# Mutating an antibody Fv against a BON domain-containing protein

The target is a BON domain-containing protein from unclassified Verrucomicrobiota.

Target sequence: MTKAELHIQNHASAFTSQERFRRIRFRADKTGTDSILIEGYVANYDNFHALKEDWEKTNPPCVTNVFVHVDPQR

Starting heavy and light chains, each numbered sequentially: VH: QVQLVQSGAEVKKPGASVKVSCKASGYTFKYSFMNWVRQAPGQGLEWMGWILPFFDSINYAQKVQGRVTMTADTSTSTAYMDLRSLRSDDTAVYYCARLPQYLDPEDGDPPSVWGQGTTVTVSS VL: DIVMTQTPLSLSVTPGQPASISCKSSQSVQEDDGYNYLYWYLQKPGQPPQLLIYEGSNRASGVPDRFSGSGSGTDFTLKISRVEAEDVGIYYCMQARSAKNTFGQGTKVEIK

Every structure and outcome here is a computed prediction, and none comes from a binding measurement.

## Trial 1: light Y37D

The light Y37D variant is predicted to gain a great deal of affinity. The starting Fv cannot be placed reliably on the target, so the tyrosine's contacts are unknown. The new aspartate, in CDR-L1, forms a salt bridge with target R74, and this pairing of opposite charges may help settle the complex. The variant becomes the working design.

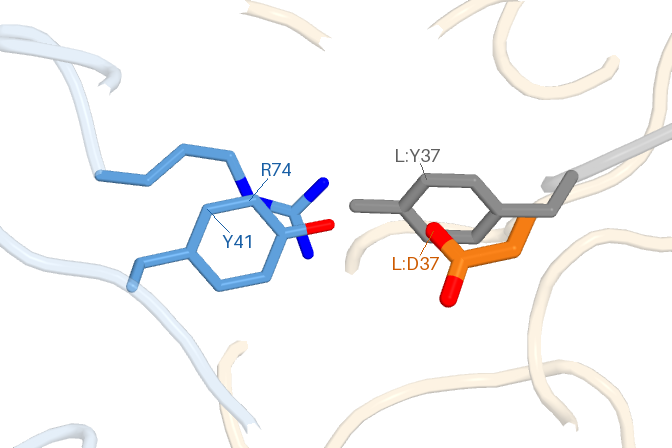
Light Y37D near target Y41 and R74, with the old side chain gray, the new one orange and target residues blue. Dashes in these pictures mark polar contacts in a single prediction; the discussion ignores those that don't recur across predictions.

## Trial 2: heavy Q101D

In silico, heavy Q101D should raise affinity for the target. The glutamine in CDR-H3 only rests against target H69, whereas the aspartate keeps that contact and adds a hydrogen bond. A carboxylate is a good partner for a histidine's ring NH, which probably outweighs the loss of a contact between heavy Y102 and target D71. The mutation joins light Y37D in the working design.

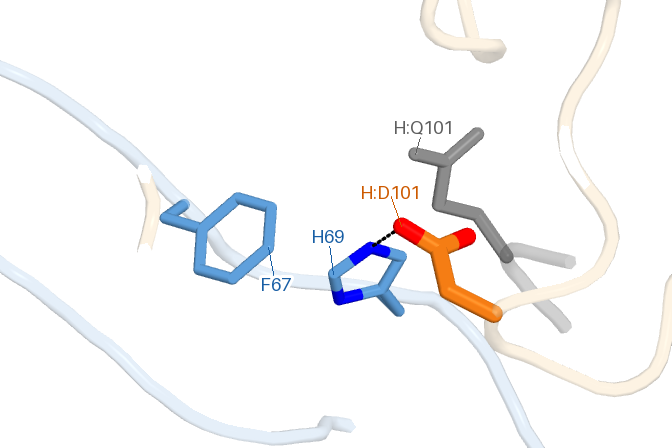
Heavy Q101D beside target F67 and H69.

## Trial 3: heavy S57P + light N101F

The binder bearing heavy S57P + light N101F is expected to stick far worse than the working design. Heavy S57, in CDR-H2, lies against target V66 and hydrogen-bonds to its backbone, while light N101, in CDR-L3, grazes target F67. The variant has no dependable pose. Proline lacks a hydroxyl and restricts the backbone, but either mutation could be responsible. Both are dropped.

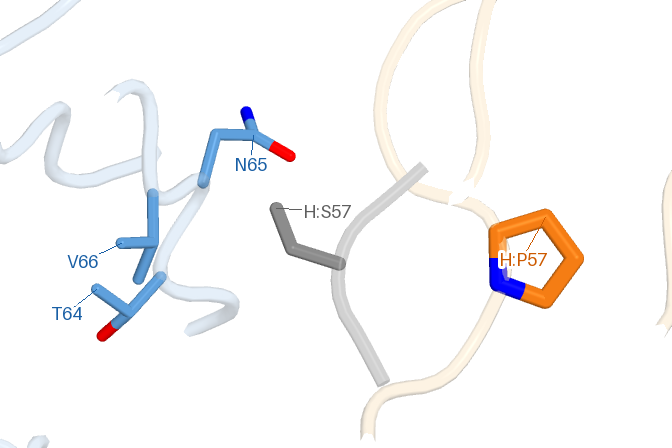
Heavy S57P, overlaid on the earlier pose, near target T64, N65 and V66.

## Trial 4: heavy Y102F + L103I

The heavy Y102F + L103I variant loses predicted affinity. In CDR-H3, Y102 leans on target H69, and the phenylalanine meets target D71 instead. L103 contacts target D71 and Q73, but the isoleucine only brushes D71. Branching closer to the backbone may spoil the fit, although that effect cannot be separated from the missing tyrosine hydroxyl. The working design stays as it is.

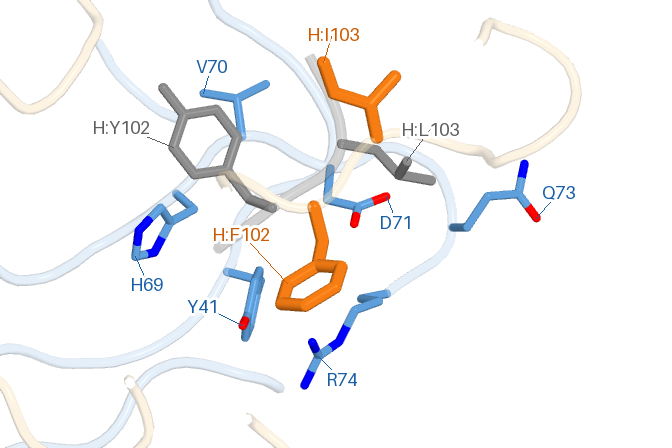
Heavy Y102F + L103I among target H69, D71 and Q73.

## Trial 5: heavy E106I

In silico, heavy E106I should lower affinity sharply. Neither side chain at this CDR-H3 position touches the target consistently, so direct contacts do not explain the result. Neighboring heavy P105 does lose its contact with target P72, which suggests that trading a charged residue for a branched, hydrophobic one disturbs the loop. The glutamate stays.

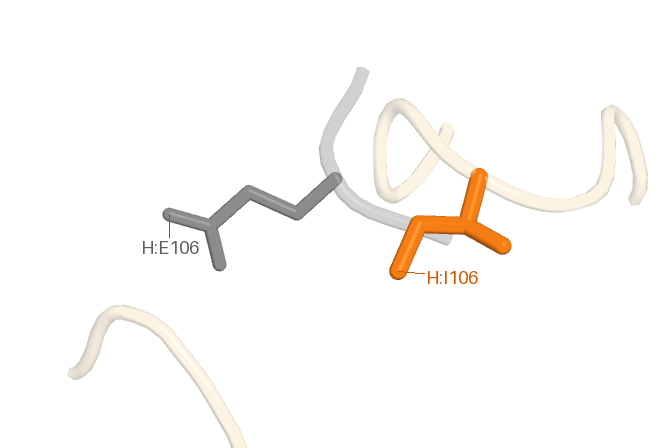
Heavy E106I, with the old binder overlaid on the new pose and no target residue close enough to draw.

## Trial 6: heavy L103H + light S98G

With heavy L103H + light S98G, the modelled binder holds the target much less well than the working design does. The leucine lies against target D71 and Q73, and the CDR-L3 serine skims target F67. After mutation, the binding geometry is uncertain. A polar ring may be a poor substitute for leucine, or glycine may loosen CDR-L3. Neither is kept.

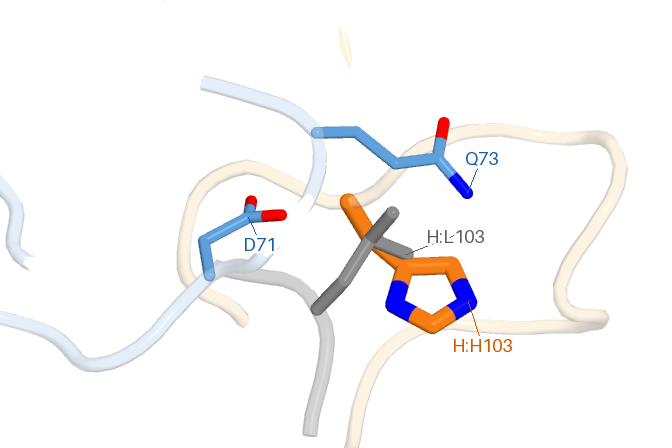
Heavy L103H, overlaid on the earlier pose, beside target D71 and Q73.

## Trial 7: heavy S57M + L103V

The heavy S57M + L103V variant suffers a large loss of computed affinity and cannot be positioned with confidence. Methionine is unable to donate a side-chain hydrogen bond to the backbone of target V66, and valine has less reach than leucine toward target D71 and Q73. Either could account for the loss, and both are discarded.

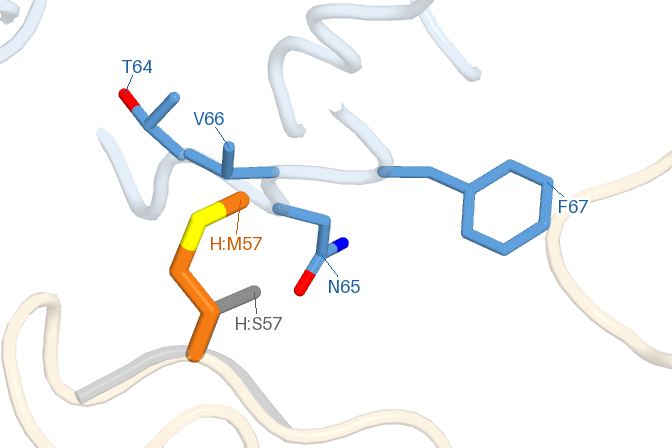
Heavy S57M, overlaid on the earlier pose, near target N65, V66 and F67.

## Trial 8: heavy F33I + light Y35L

In silico, heavy F33I + light Y35L should weaken binding greatly. Heavy F33, in CDR-H1, spans target F67, V68 and H69, while light Y35, in CDR-L1, lies against target R74. No trustworthy pose remains. Flat rings suit aromatic and arginine neighbors, so the aliphatic replacements plausibly fit less well, though their individual effects are unknown. Both rings stay.

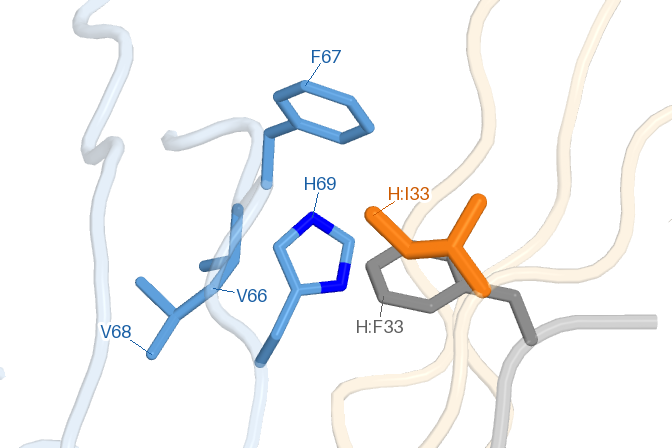
Heavy F33I facing target F67, V68 and H69.

## Trial 9: heavy S57A

The binder bearing heavy S57A is predicted to stick far worse than the working design, and its placement becomes unreliable. Alanine is serine without the hydroxyl, so this single mutation points to the hydrogen bond with the target V66 backbone as an important anchor. The proline and methionine tried earlier lack that hydroxyl too. Serine is retained.

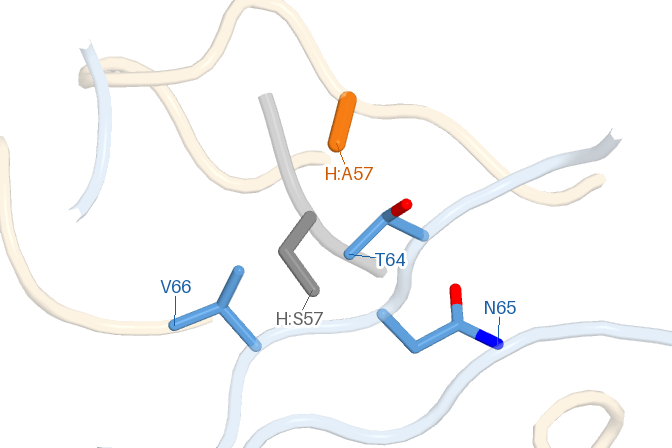
Heavy S57A near target T64, N65 and V66.

## Trial 10: heavy S57G + light D33N

The heavy S57G + light D33N variant loses much of its predicted affinity and has no well-defined pose. Glycine again removes the hydroxyl facing target V66. Light D33, in CDR-L1, forms salt bridges with target R23 and R74, which neutral asparagine cannot reproduce. Since losing the hydroxyl alone is so costly, the trial does not establish what that charge is worth. Neither mutation is adopted.

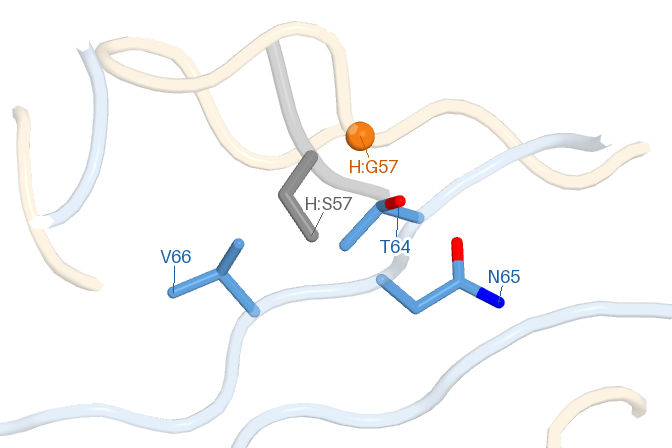
Heavy S57G near target T64, N65 and V66.

## Trial 11: heavy F54Y

In silico, heavy F54Y should reduce affinity steeply. The CDR-H2 phenylalanine nestles against F48, H49 and K52 on a target helix, and the tyrosine variant cannot be placed reliably. The only addition is a hydroxyl, so the site may have no room for it, or may bury it without a hydrogen-bond partner. Phenylalanine stays.

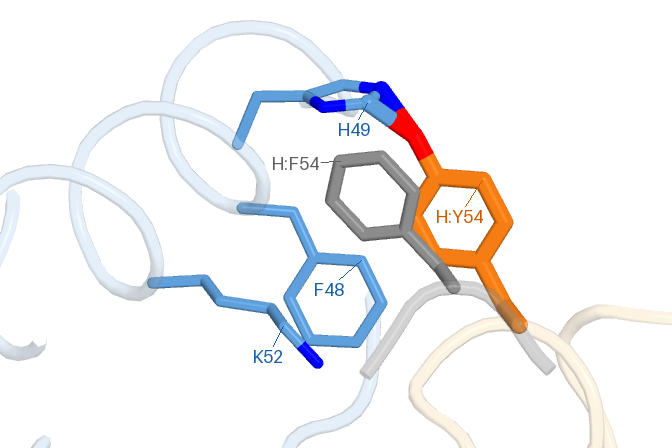
Heavy F54Y beside target F48, H49 and K52.

## Trial 12: heavy F33D + P105D

The binder carrying heavy F33D + P105D is expected to grip the target far less well than the working design. F33 covers target F67, V68 and H69, and P105, in CDR-H3, sits against target Y45, V70 and P72. With the aspartates, the pose is in doubt. Both patches are largely nonpolar, so burying a charge at either is probably costly. The pair is dropped.

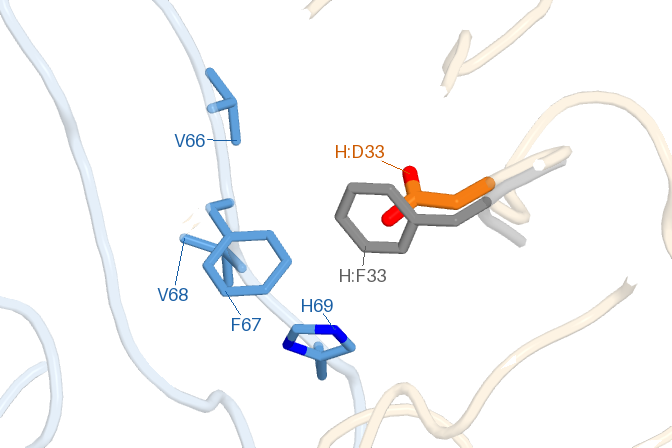
Heavy F33D, overlaid on the earlier pose, near target F67, V68 and H69.

## Trial 13: light A99Y

The light A99Y variant shows a large drop in predicted affinity. The CDR-L3 alanine contacts target F67. Tyrosine keeps that contact, reaches target L37 and hydrogen-bonds to target D29, so the contacts do not explain the drop. Accommodating the large ring may strain the loop. The working design is unchanged.

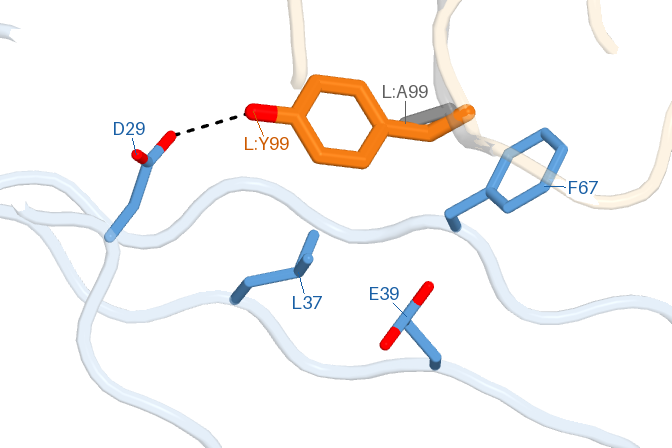
Light A99Y among target D29, L37 and F67.

## Trial 14: heavy P105Y

In silico, heavy P105Y should cut affinity severely. The compact proline fits against target Y45, V70 and P72, whereas the tyrosine variant finds no convincing pose. Proline probably both shapes CDR-H3 and fills a small nonpolar site, a combination that neither tyrosine nor the earlier aspartate offers. It stays.

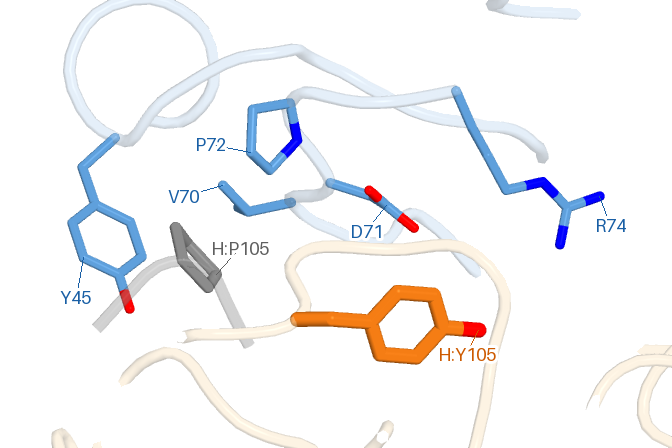
Heavy P105Y, overlaid on the earlier pose, near target Y45, V70 and P72.

## Trial 15: light D37Y

The binder bearing light D37Y is predicted to stick far worse than the working design. The restored tyrosine contacts target Y41 and R74 and hydrogen-bonds to both, but the aspartate's salt bridge to R74 is gone. In agreement with the first trial, charge appears to matter more here than a broader neutral contact. Aspartate is retained.

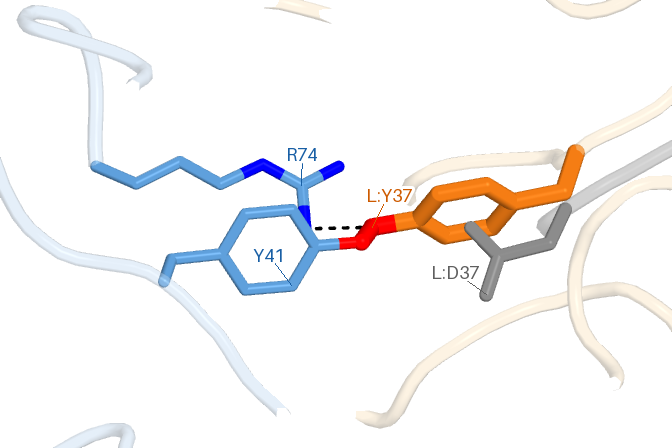
Light D37Y beside target Y41 and R74.

## Trial 16: light A99P + N101Y

The light A99P + N101Y variant makes a large gain in predicted affinity. Proline preserves the alanine's contact with target F67, and tyrosine sits against that ring where asparagine only grazed it. Elsewhere, heavy Y102 regains target D71, heavy E106 hydrogen-bonds to target Y45 and light E31 to target Y41, while light E55 loses a salt bridge with target R74. A stiffer CDR-L3 and better aromatic contact may both help, but neither mutation is tested alone. Both enter the working design.

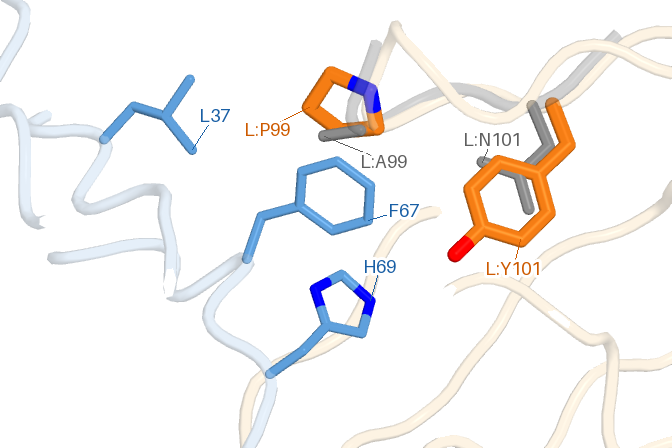
Light A99P + N101Y near target L37, F67 and H69.

## The resulting design

The best design combines heavy Q101D with light Y37D + A99P + N101Y. It has a confidently modelled interface and is predicted to bind far better than the starting Fv.

Final sequences: VH: QVQLVQSGAEVKKPGASVKVSCKASGYTFKYSFMNWVRQAPGQGLEWMGWILPFFDSINYAQKVQGRVTMTADTSTSTAYMDLRSLRSDDTAVYYCARLPDYLDPEDGDPPSVWGQGTTVTVSS VL: DIVMTQTPLSLSVTPGQPASISCKSSQSVQEDDGYNDLYWYLQKPGQPPQLLIYEGSNRASGVPDRFSGSGSGTDFTLKISRVEAEDVGIYYCMQARSPKYTFGQGTKVEIK

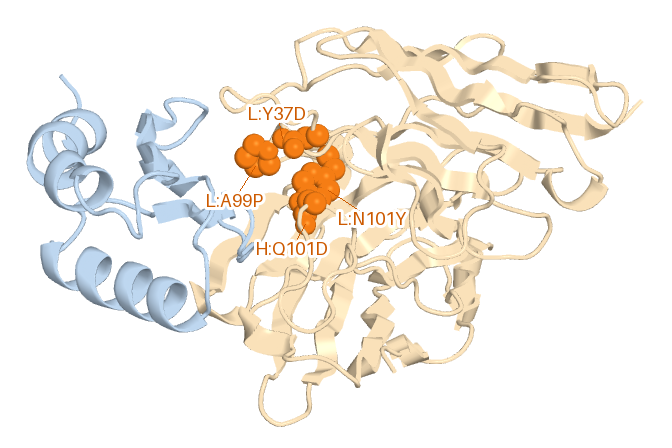
The final complex, with the target pale blue, the binder pale orange and side chains that differ from the start as orange spheres.

## What this target wants from a binder

The predictions favor acidic CDR-L1 side chains facing the target's arginines. Light D37 pairs with R74 and has the most direct support, while light D33 bridges R23 and R74, and light E31 bridges R25 and R74. Target H69 favors a hydrogen-bonding aspartate at heavy 101.

Around target F67, the models favor rings: heavy F33 and W50, and light P99 and Y101. Heavy Y31, F54 and F55 cover the target helix around F48. Heavy 57 appears to need serine's hydroxyl for the target V66 backbone, and CDR-H3 fares best with Y102, L103, P105 and E106 intact.

The predictions argue against losing that hydroxyl or the charge at light 37 or heavy 106, and against tyrosine at heavy 54, heavy 105 or light 99. Even a single added hydroxyl can be costly, and extra contacts do not guarantee a predicted gain.